# Side-chain changes in a minibinder against a Marinobacter LprI family protein

The target was a lysozyme inhibitor LprI family protein from Marinobacter.

Target sequence: MNICTGEMLKFYEEQLSRLYLVQMNHLQTESRKTLFREAQNAWESFRDKDCLYSVGKRENSGSIWPAAQNACLAERTKSRVEQLEAYVACRENGCPY

Starting binder sequence: SEIERRLRQAFDDFLRDLAKVVEQSRRDYERLADAARRRGLSPEELERRASELTELFAIRVMRAQRDLQVEIGKIIRDALAQQ

The two are predicted to dock like this:
């Protein structure tokens, strides 16, 4: 029995949301908040489209599609979580804030 | 047994991952302490930055724990499939 890939995706999305709020609350200006929000939105759109392209559409993949799609999304989200961890850890000169 | 070996390995990997997380957190707090000394951070700013590091530590610990749970699930699932 497979570990549910939807549960893995949800787990990483929750971690991402927590880190997003930490970084957003830290940013001092609306300009920086807008840049970060736009970057996050663009990343999410890229993730969704890239996983759709790389895994294929539901009608072409049969019964394994939900697990394969969610696994792709989870891996991409895990990578993004690690990037946001680096943002939150960076509070010195030269950091992206 | 093979199950025992795999479980032992899974917990050893967890301990290794957790040790890395703890070391990262220690270094993060050391950097905060150094910044507070050099810049004279207000109590409010110090508390806010410490809260950020606590959240970062919690997130990393939760991920290490989740990775262990996933691996244990695989080991149990594989053992039941051999029945």
């Amino acid at each position: 029995m497979n570990i549910c890939t939807g549960e893995m995706l949800k787990f990483y999305e929750e971690q991402l949301s927590r880190l997003y709020l930490v970084q957003m609350n830290h940013l001092q200006t609306e300009s920086r908040k807008t840049l970060f929000r736009e970057a996050q939105n663009a990343w999410e759109s890229f993730r969704d489209k890239d996983c759709l392209y790389s895994v294929g559409k539901r009608e072409n993949s049969g019964s394994i599609w939900p697990a394969a799609q969610n696994a792709c999304l989870a891996e991409r989200t895990k990578s993004r979580v690690e990037q946001l961890e680096a943002y939150v850890a960076c509070r010195e000169n030269g950091c992206p804030y | 047994s093979e199950i025992e070996r795999r479980l032992r390995q899974a917990f050893d990997d967890f301990l290794r991952d957790l040790a890395k997380v703890v070391e990262q957190s220690r270094r993060d707090y050391e950097r905060l302490a150094d910044a507070a000394r050099r810049r004279g951070l207000s109590p409010e700013e110090l508390e806010r930055r410490a809260s950020e590091l606590t959240e970062l530590f919690a997130i990393r610990v939760m991920r290490a724990q989740r990775d262990l749970q996933v691996e244990i699930g695989k080991i149990i699932r594989d053992a039941l499939a051999q029945q």

All structures, and the effect of each mutation on the interface, were computed predictions rather than measurements.

## 1. E to K at position 52, R to E at position 60

In the starting binder, the first lead, E52 on the second helix lay against target V22 and formed a salt bridge with target R91. Binder R60 bridged to target E85. Compared with that lead, the double mutant was predicted to bind far worse.

It could not be placed reliably on the target. Each reversal would put like charges together, a plausible cause, although their effects were not separated.

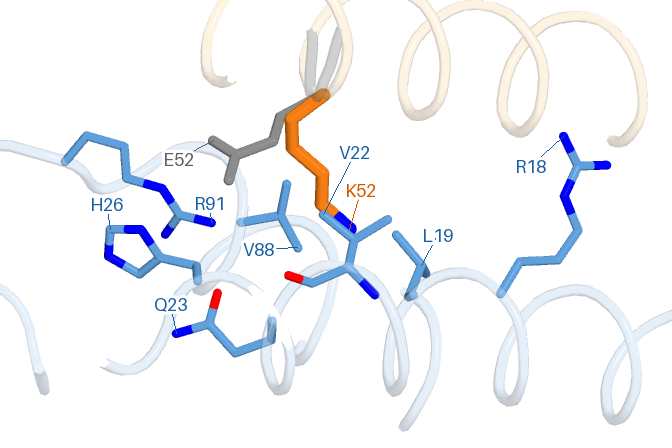
The change at position 52, overlaid on the earlier pose near target V22 and R91, with the old side chain gray, the new one orange and target residues blue. In every panel, a dashed line is a polar contact in that particular model; some don't hold up in repeat predictions, and the text doesn't count them.

## 2. L to F at position 56, I to Y at position 59

Binder L56 rested against target E85 and A89. Binder I59 contacted target Q15, R18 and L19, with a backbone hydrogen bond to Q15. Under these mutations, predicted affinity fell sharply.

No dependable pose emerged. Aromatic rings may have been too bulky for this central patch, but neither could be blamed individually.

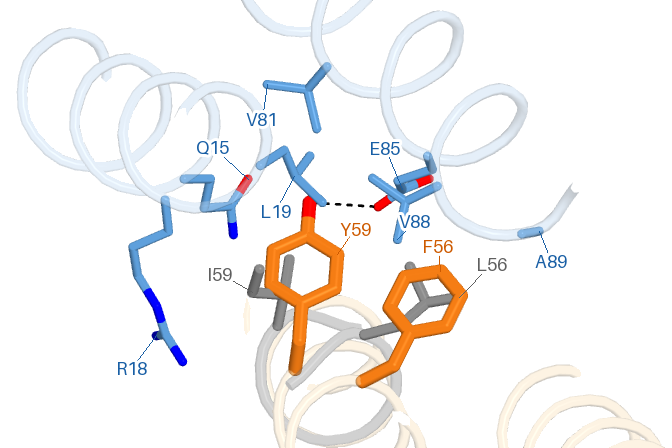
Mutations at positions 56 and 59 beside target Q15, L19, E85 and A89.

## 3. R to I at position 39, R to W at position 60

Binder R39, on the first helix, only grazed target R91 and E92, while R60 paired with target E85. The modelled interface was much less stable after these mutations.

I39 made no consistent contact, and W60 merely brushed E85. Binder L56 shifted from target A89 to V88, and packing on target Y12 and N2 was lost. The missing salt bridge was the likelier cause, though I39 may have contributed.

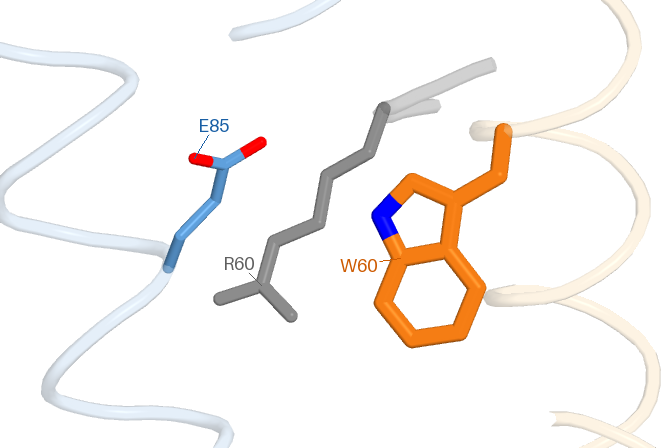
R to W at position 60, with target E85.

## 4. R to Y at position 77

Late in the second helix, binder R77 hydrogen-bonded to the backbone of target M1 and touched N2. With tyrosine there, affinity was expected to hold steady.

Y77 had no persistent target contact, suggesting that the arginine's hold on the target's N-terminus added little. The mutation was not retained.

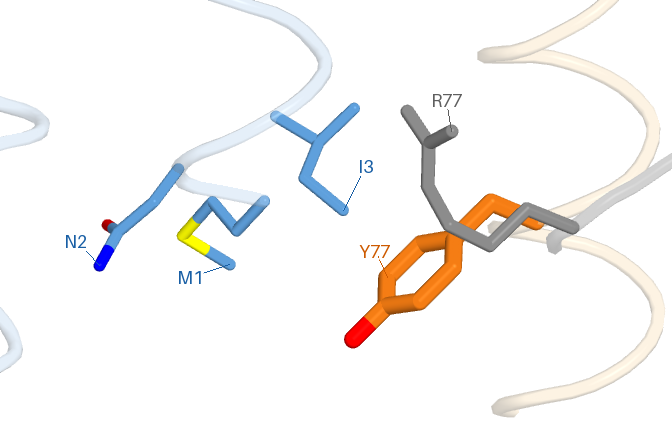
R to Y at position 77, with target M1, N2 and I3.

## 5. R to F at position 63

Binder R63 lay across target F11 and Y12 and formed a salt bridge with E85. The mutant and the current lead were roughly equivalent in predicted binding.

F63 gave up the bridge but contacted target F11, Y12, Q15, K78 and V81, and binder D67 paired with K78. Binder I59 and R77 lost their hydrogen bonds, and V70 left target I3. Gains and losses apparently balanced, and the lead was unchanged.

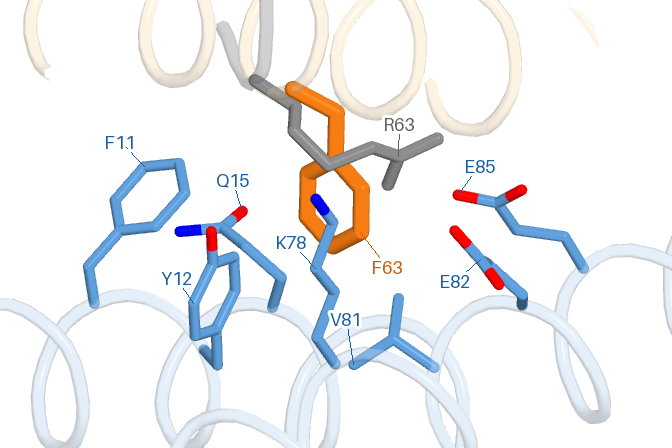
R to F at position 63, among target F11, Y12, Q15, K78 and V81.

## 6. E to N at position 55, D to I at position 67

Binder E55 formed a salt bridge with target R18 and touched V22, while D67 scarcely reached target Y12. Under this pair, computed affinity went down.

N55 still touched V22 but held R18 through a hydrogen bond alone. I67 made no lasting contact, and binder R77 lost its bond to target M1. Removing acids near target R18 and K78 may have weakened the attraction, with each mutation's share unknown.

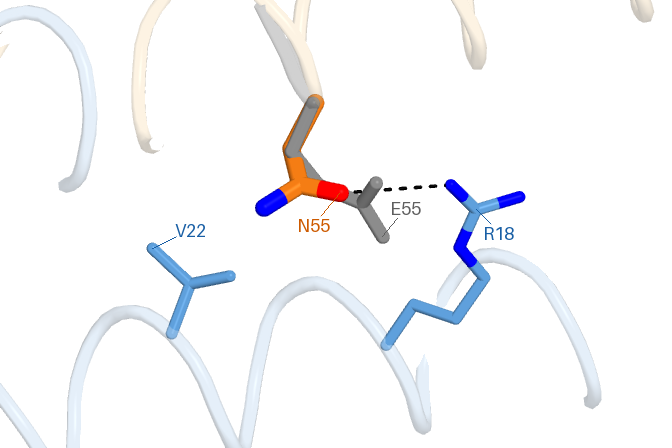
E to N at position 55, with target R18 and V22.

## 7. R to Y at position 60

Binder R60 both lay against target E85 and paired with its charge. After this mutation, the interface was predicted to be less stable.

Y60 kept the packing without the salt bridge, and binder R63 lost contact with target Y12. This single change suggested that the positive charge mattered, consistent with the glutamate and tryptophan designs.

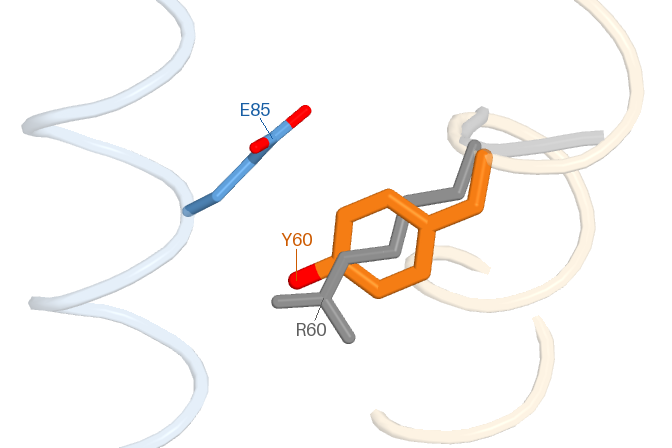
R to Y at position 60, with target E85.

## 8. R to F at position 39, L to P at position 56

Binder R39 lay at the fringe near target R91 and E92, and L56 sat against target E85 and A89. A binder carrying both mutations was expected to lose much of its affinity.

Its position on the target was uncertain. Proline lacks the amide hydrogen needed within a helix and probably distorted the main binding helix, although an effect of F39 could not be excluded.

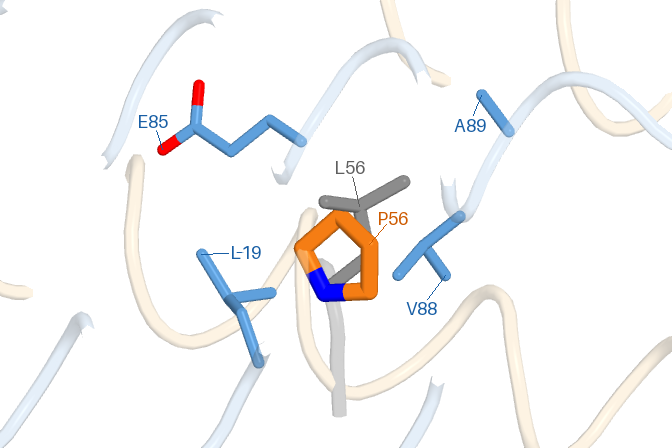
L to P at position 56, near target L19, E85, V88 and A89.

## 9. D to E at position 67

Binder D67 made only marginal contact with target Y12. Against the current lead, the glutamate variant was predicted to bind better.

E67 hydrogen-bonded to Y12 and formed a salt bridge with target K78, probably because the extra methylene brought its carboxylate within reach. Binder R49 gained a bond to the backbone of target R91 and R66 met target M8, while E55 and R77 lost their contacts with target V22 and M1, respectively. This design became the current lead.

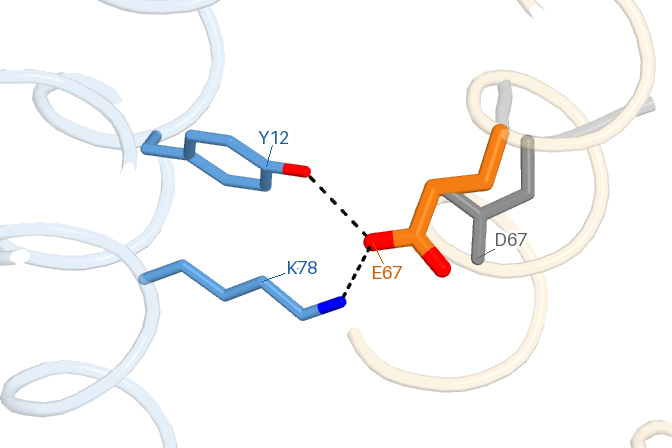
D to E at position 67, with target Y12 and K78.

## 10. I to F at position 59, I to V at position 72

Binder I59 sat among target Q15, R18 and L19, whereas I72 had no regular target contact. Under these mutations, modelled affinity dropped steeply.

F59 kept the same partners and backbone hydrogen bond, V72 stayed off the interface, and binder E55 gained packing on target R18. The contacts did not explain the loss. Crowding by the ring and poorer packing within the binder were both possible.

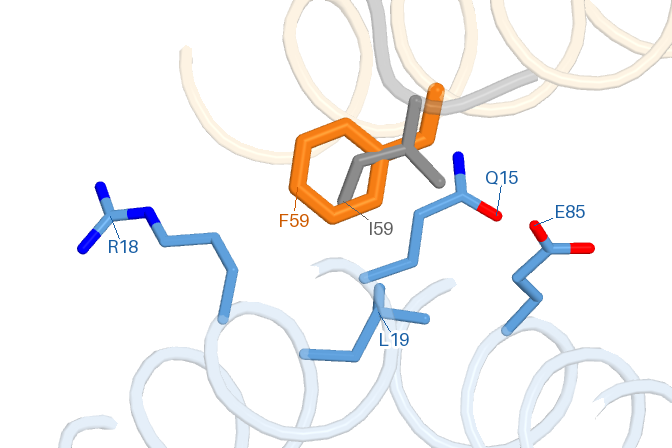
I to F at position 59, with target Q15, R18 and L19.

## 11. I to L at position 59, M to D at position 62

Binder I59 again occupied the patch at target Q15, R18 and L19, and M62 lightly touched target F11 and Q15. The resulting interface was predicted to be about as stable as before.

L59 preserved the isoleucine's contacts, and D62 lay against F11. An aliphatic side chain of the same size seemed to be tolerated at 59. Neither mutation was carried forward.

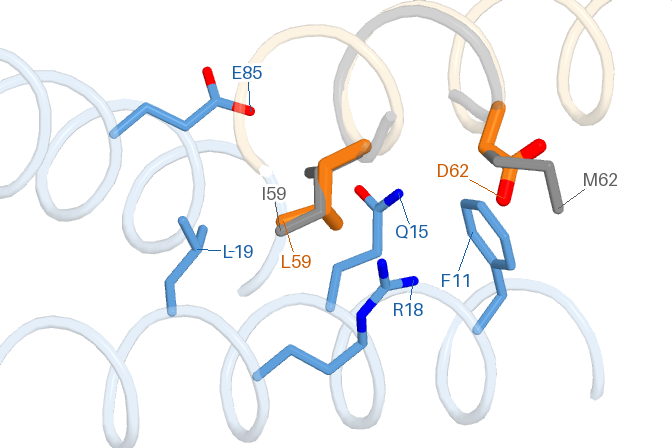
Mutations at positions 59 and 62 beside target F11, Q15, R18 and L19.

## 12. V to W at position 70, G to I at position 73

In the current lead, binder V70 touched target M8, and G73 made no consistent target contact. With both replaced, affinity was expected to rise.

W70 spread over target M8, F11 and Y12, while binder R66 lost M8. The indole plausibly covered more of this hydrophobic surface than valine could. I73 stayed off the target but may have steadied the helix by replacing a flexible glycine, so credit could not be divided. Both mutations entered the lead.

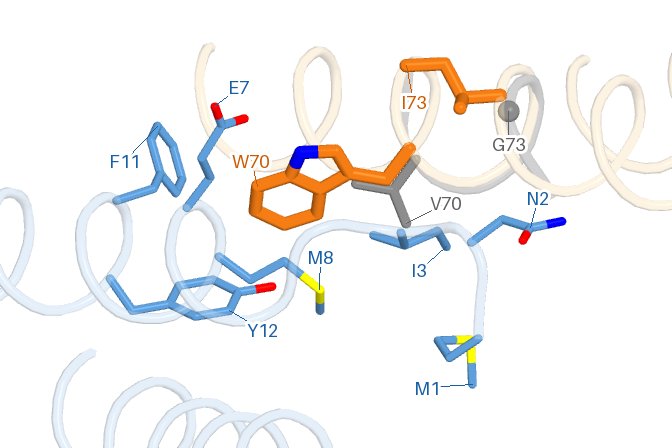
Mutations at positions 70 and 73 near target I3, M8, F11 and Y12.

## 13. R to K at position 31, E to R at position 67

Binder R31, on the first helix, just reached target E92, and E67 engaged target Y12 and K78. Predicted binding was worse than for the current lead.

Neither new side chain held a target contact. The reversal at 67 was the more likely cause, since it removed the glutamate's interactions and put a positive charge near K78, but it was not tested alone.

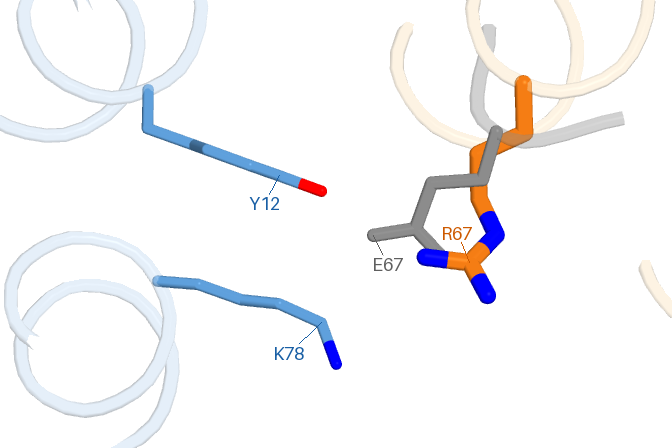
E to R at position 67, with target Y12 and K78.

## 14. L to K at position 56

Binder L56 was seated against target E85 and A89. Under this mutation, computed affinity fell by a wide margin.

K56 only skimmed those residues and formed no salt bridge with E85. The site appeared to need compact nonpolar packing, in keeping with the phenylalanine and proline designs.

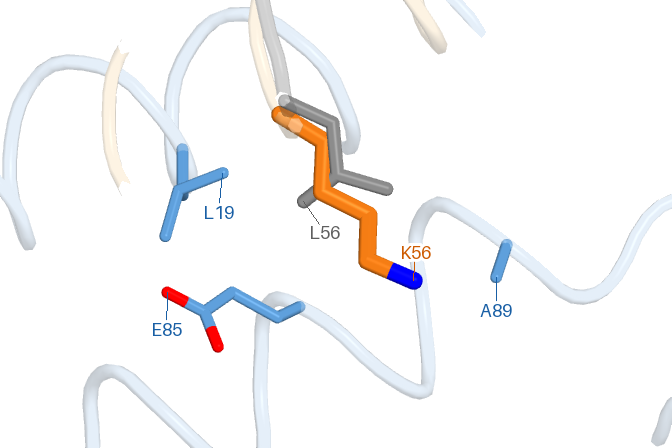
L to K at position 56, with target L19, E85 and A89.

## 15. R to Y at position 63

Binder R63 now contacted target F11, Y12 and Q15, hydrogen-bonded to Q15 and bridged to E85. With tyrosine, the modelled interface was far less stable.

Y63 touched only target Y12 and K78, and binder I59 lost its packing and hydrogen bond with target Q15. Phenylalanine had been tolerated without the salt bridge, so lost charge alone was an insufficient explanation. The hydroxyl may have fitted poorly, or E67 and W70, acquired since, may have left less room for a ring.

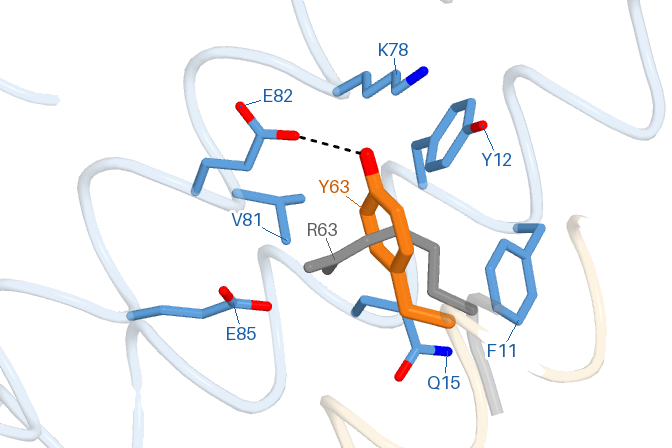
R to Y at position 63, among target F11, Y12, Q15, K78 and E85.

## 16. D to E at position 28, M to E at position 62

Binder D28, on the first helix, grazed target A89, and M62 now rested on target F11. A binder carrying both glutamates was expected to gain affinity.

E28 remained marginal, while E62 formed a salt bridge with target R18, which the shorter aspartate in design 11 had not done. That bridge was the likely source of the gain, although the mutations were not separated. Both were kept.

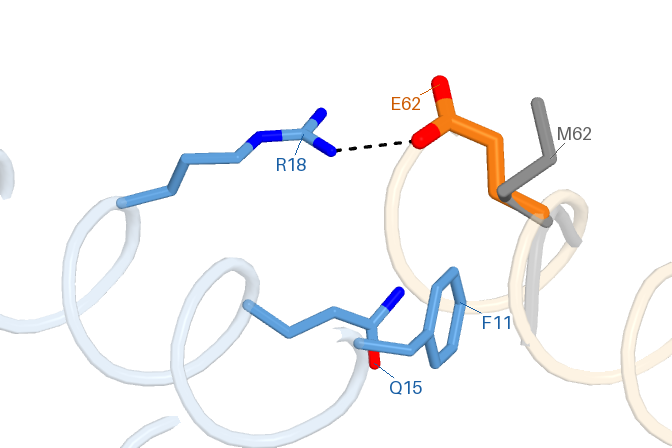
M to E at position 62, with target F11, Q15 and R18.

## What the predictions favored

Design 16 was the best overall, with a confidently modelled interface and predicted binding far better than the start. It carried E28, E62, E67, W70 and I73.

Final binder sequence: SEIERRLRQAFDDFLRDLAKVVEQSRREYERLADAARRRGLSPEELERRASELTELFAIRVERAQRELQWEIIKIIRDALAQQ

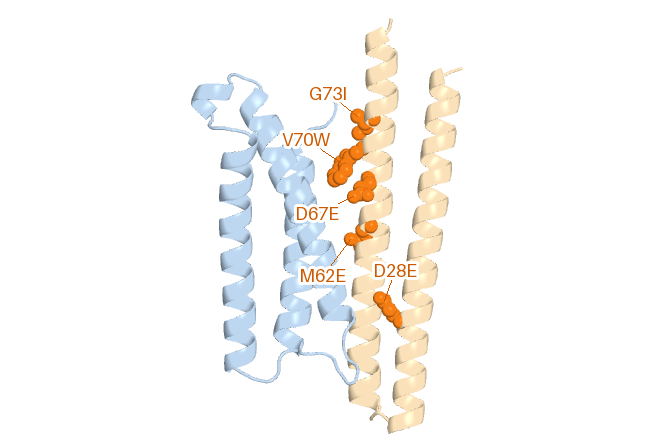
The final complex, with the target pale blue, the binder pale orange and side chains that differ from the start as orange spheres.

The predictions favored an unbroken second helix with nonpolar packing flanked by matched charges. Leucine at binder position 56 suited target E85, V88 and A89, and isoleucine or leucine at 59 suited target Q15, R18 and L19. Tryptophan at 70, introduced with I73, covered target I3, M8, F11 and Y12.

Arginine was favored at binder position 60, opposite target E85, and persisted at 63, where phenylalanine had been neutral in the starting binder. Glutamate at 67 reached target Y12 and K78. Glutamates at 55 and 62 paired with target R18, and that at 52 with R91, though these were tested only in combinations. The contacts of binder R77 appeared dispensable.

The predictions argued against lysine at binder position 56 and tyrosine at 60 or 63. With less certainty, because the mutations came in pairs, they also disfavored proline at 56, aromatic rings at 56 or 59, removal of the acids at 55 and 67, and charge reversals at 52, 60 or 67.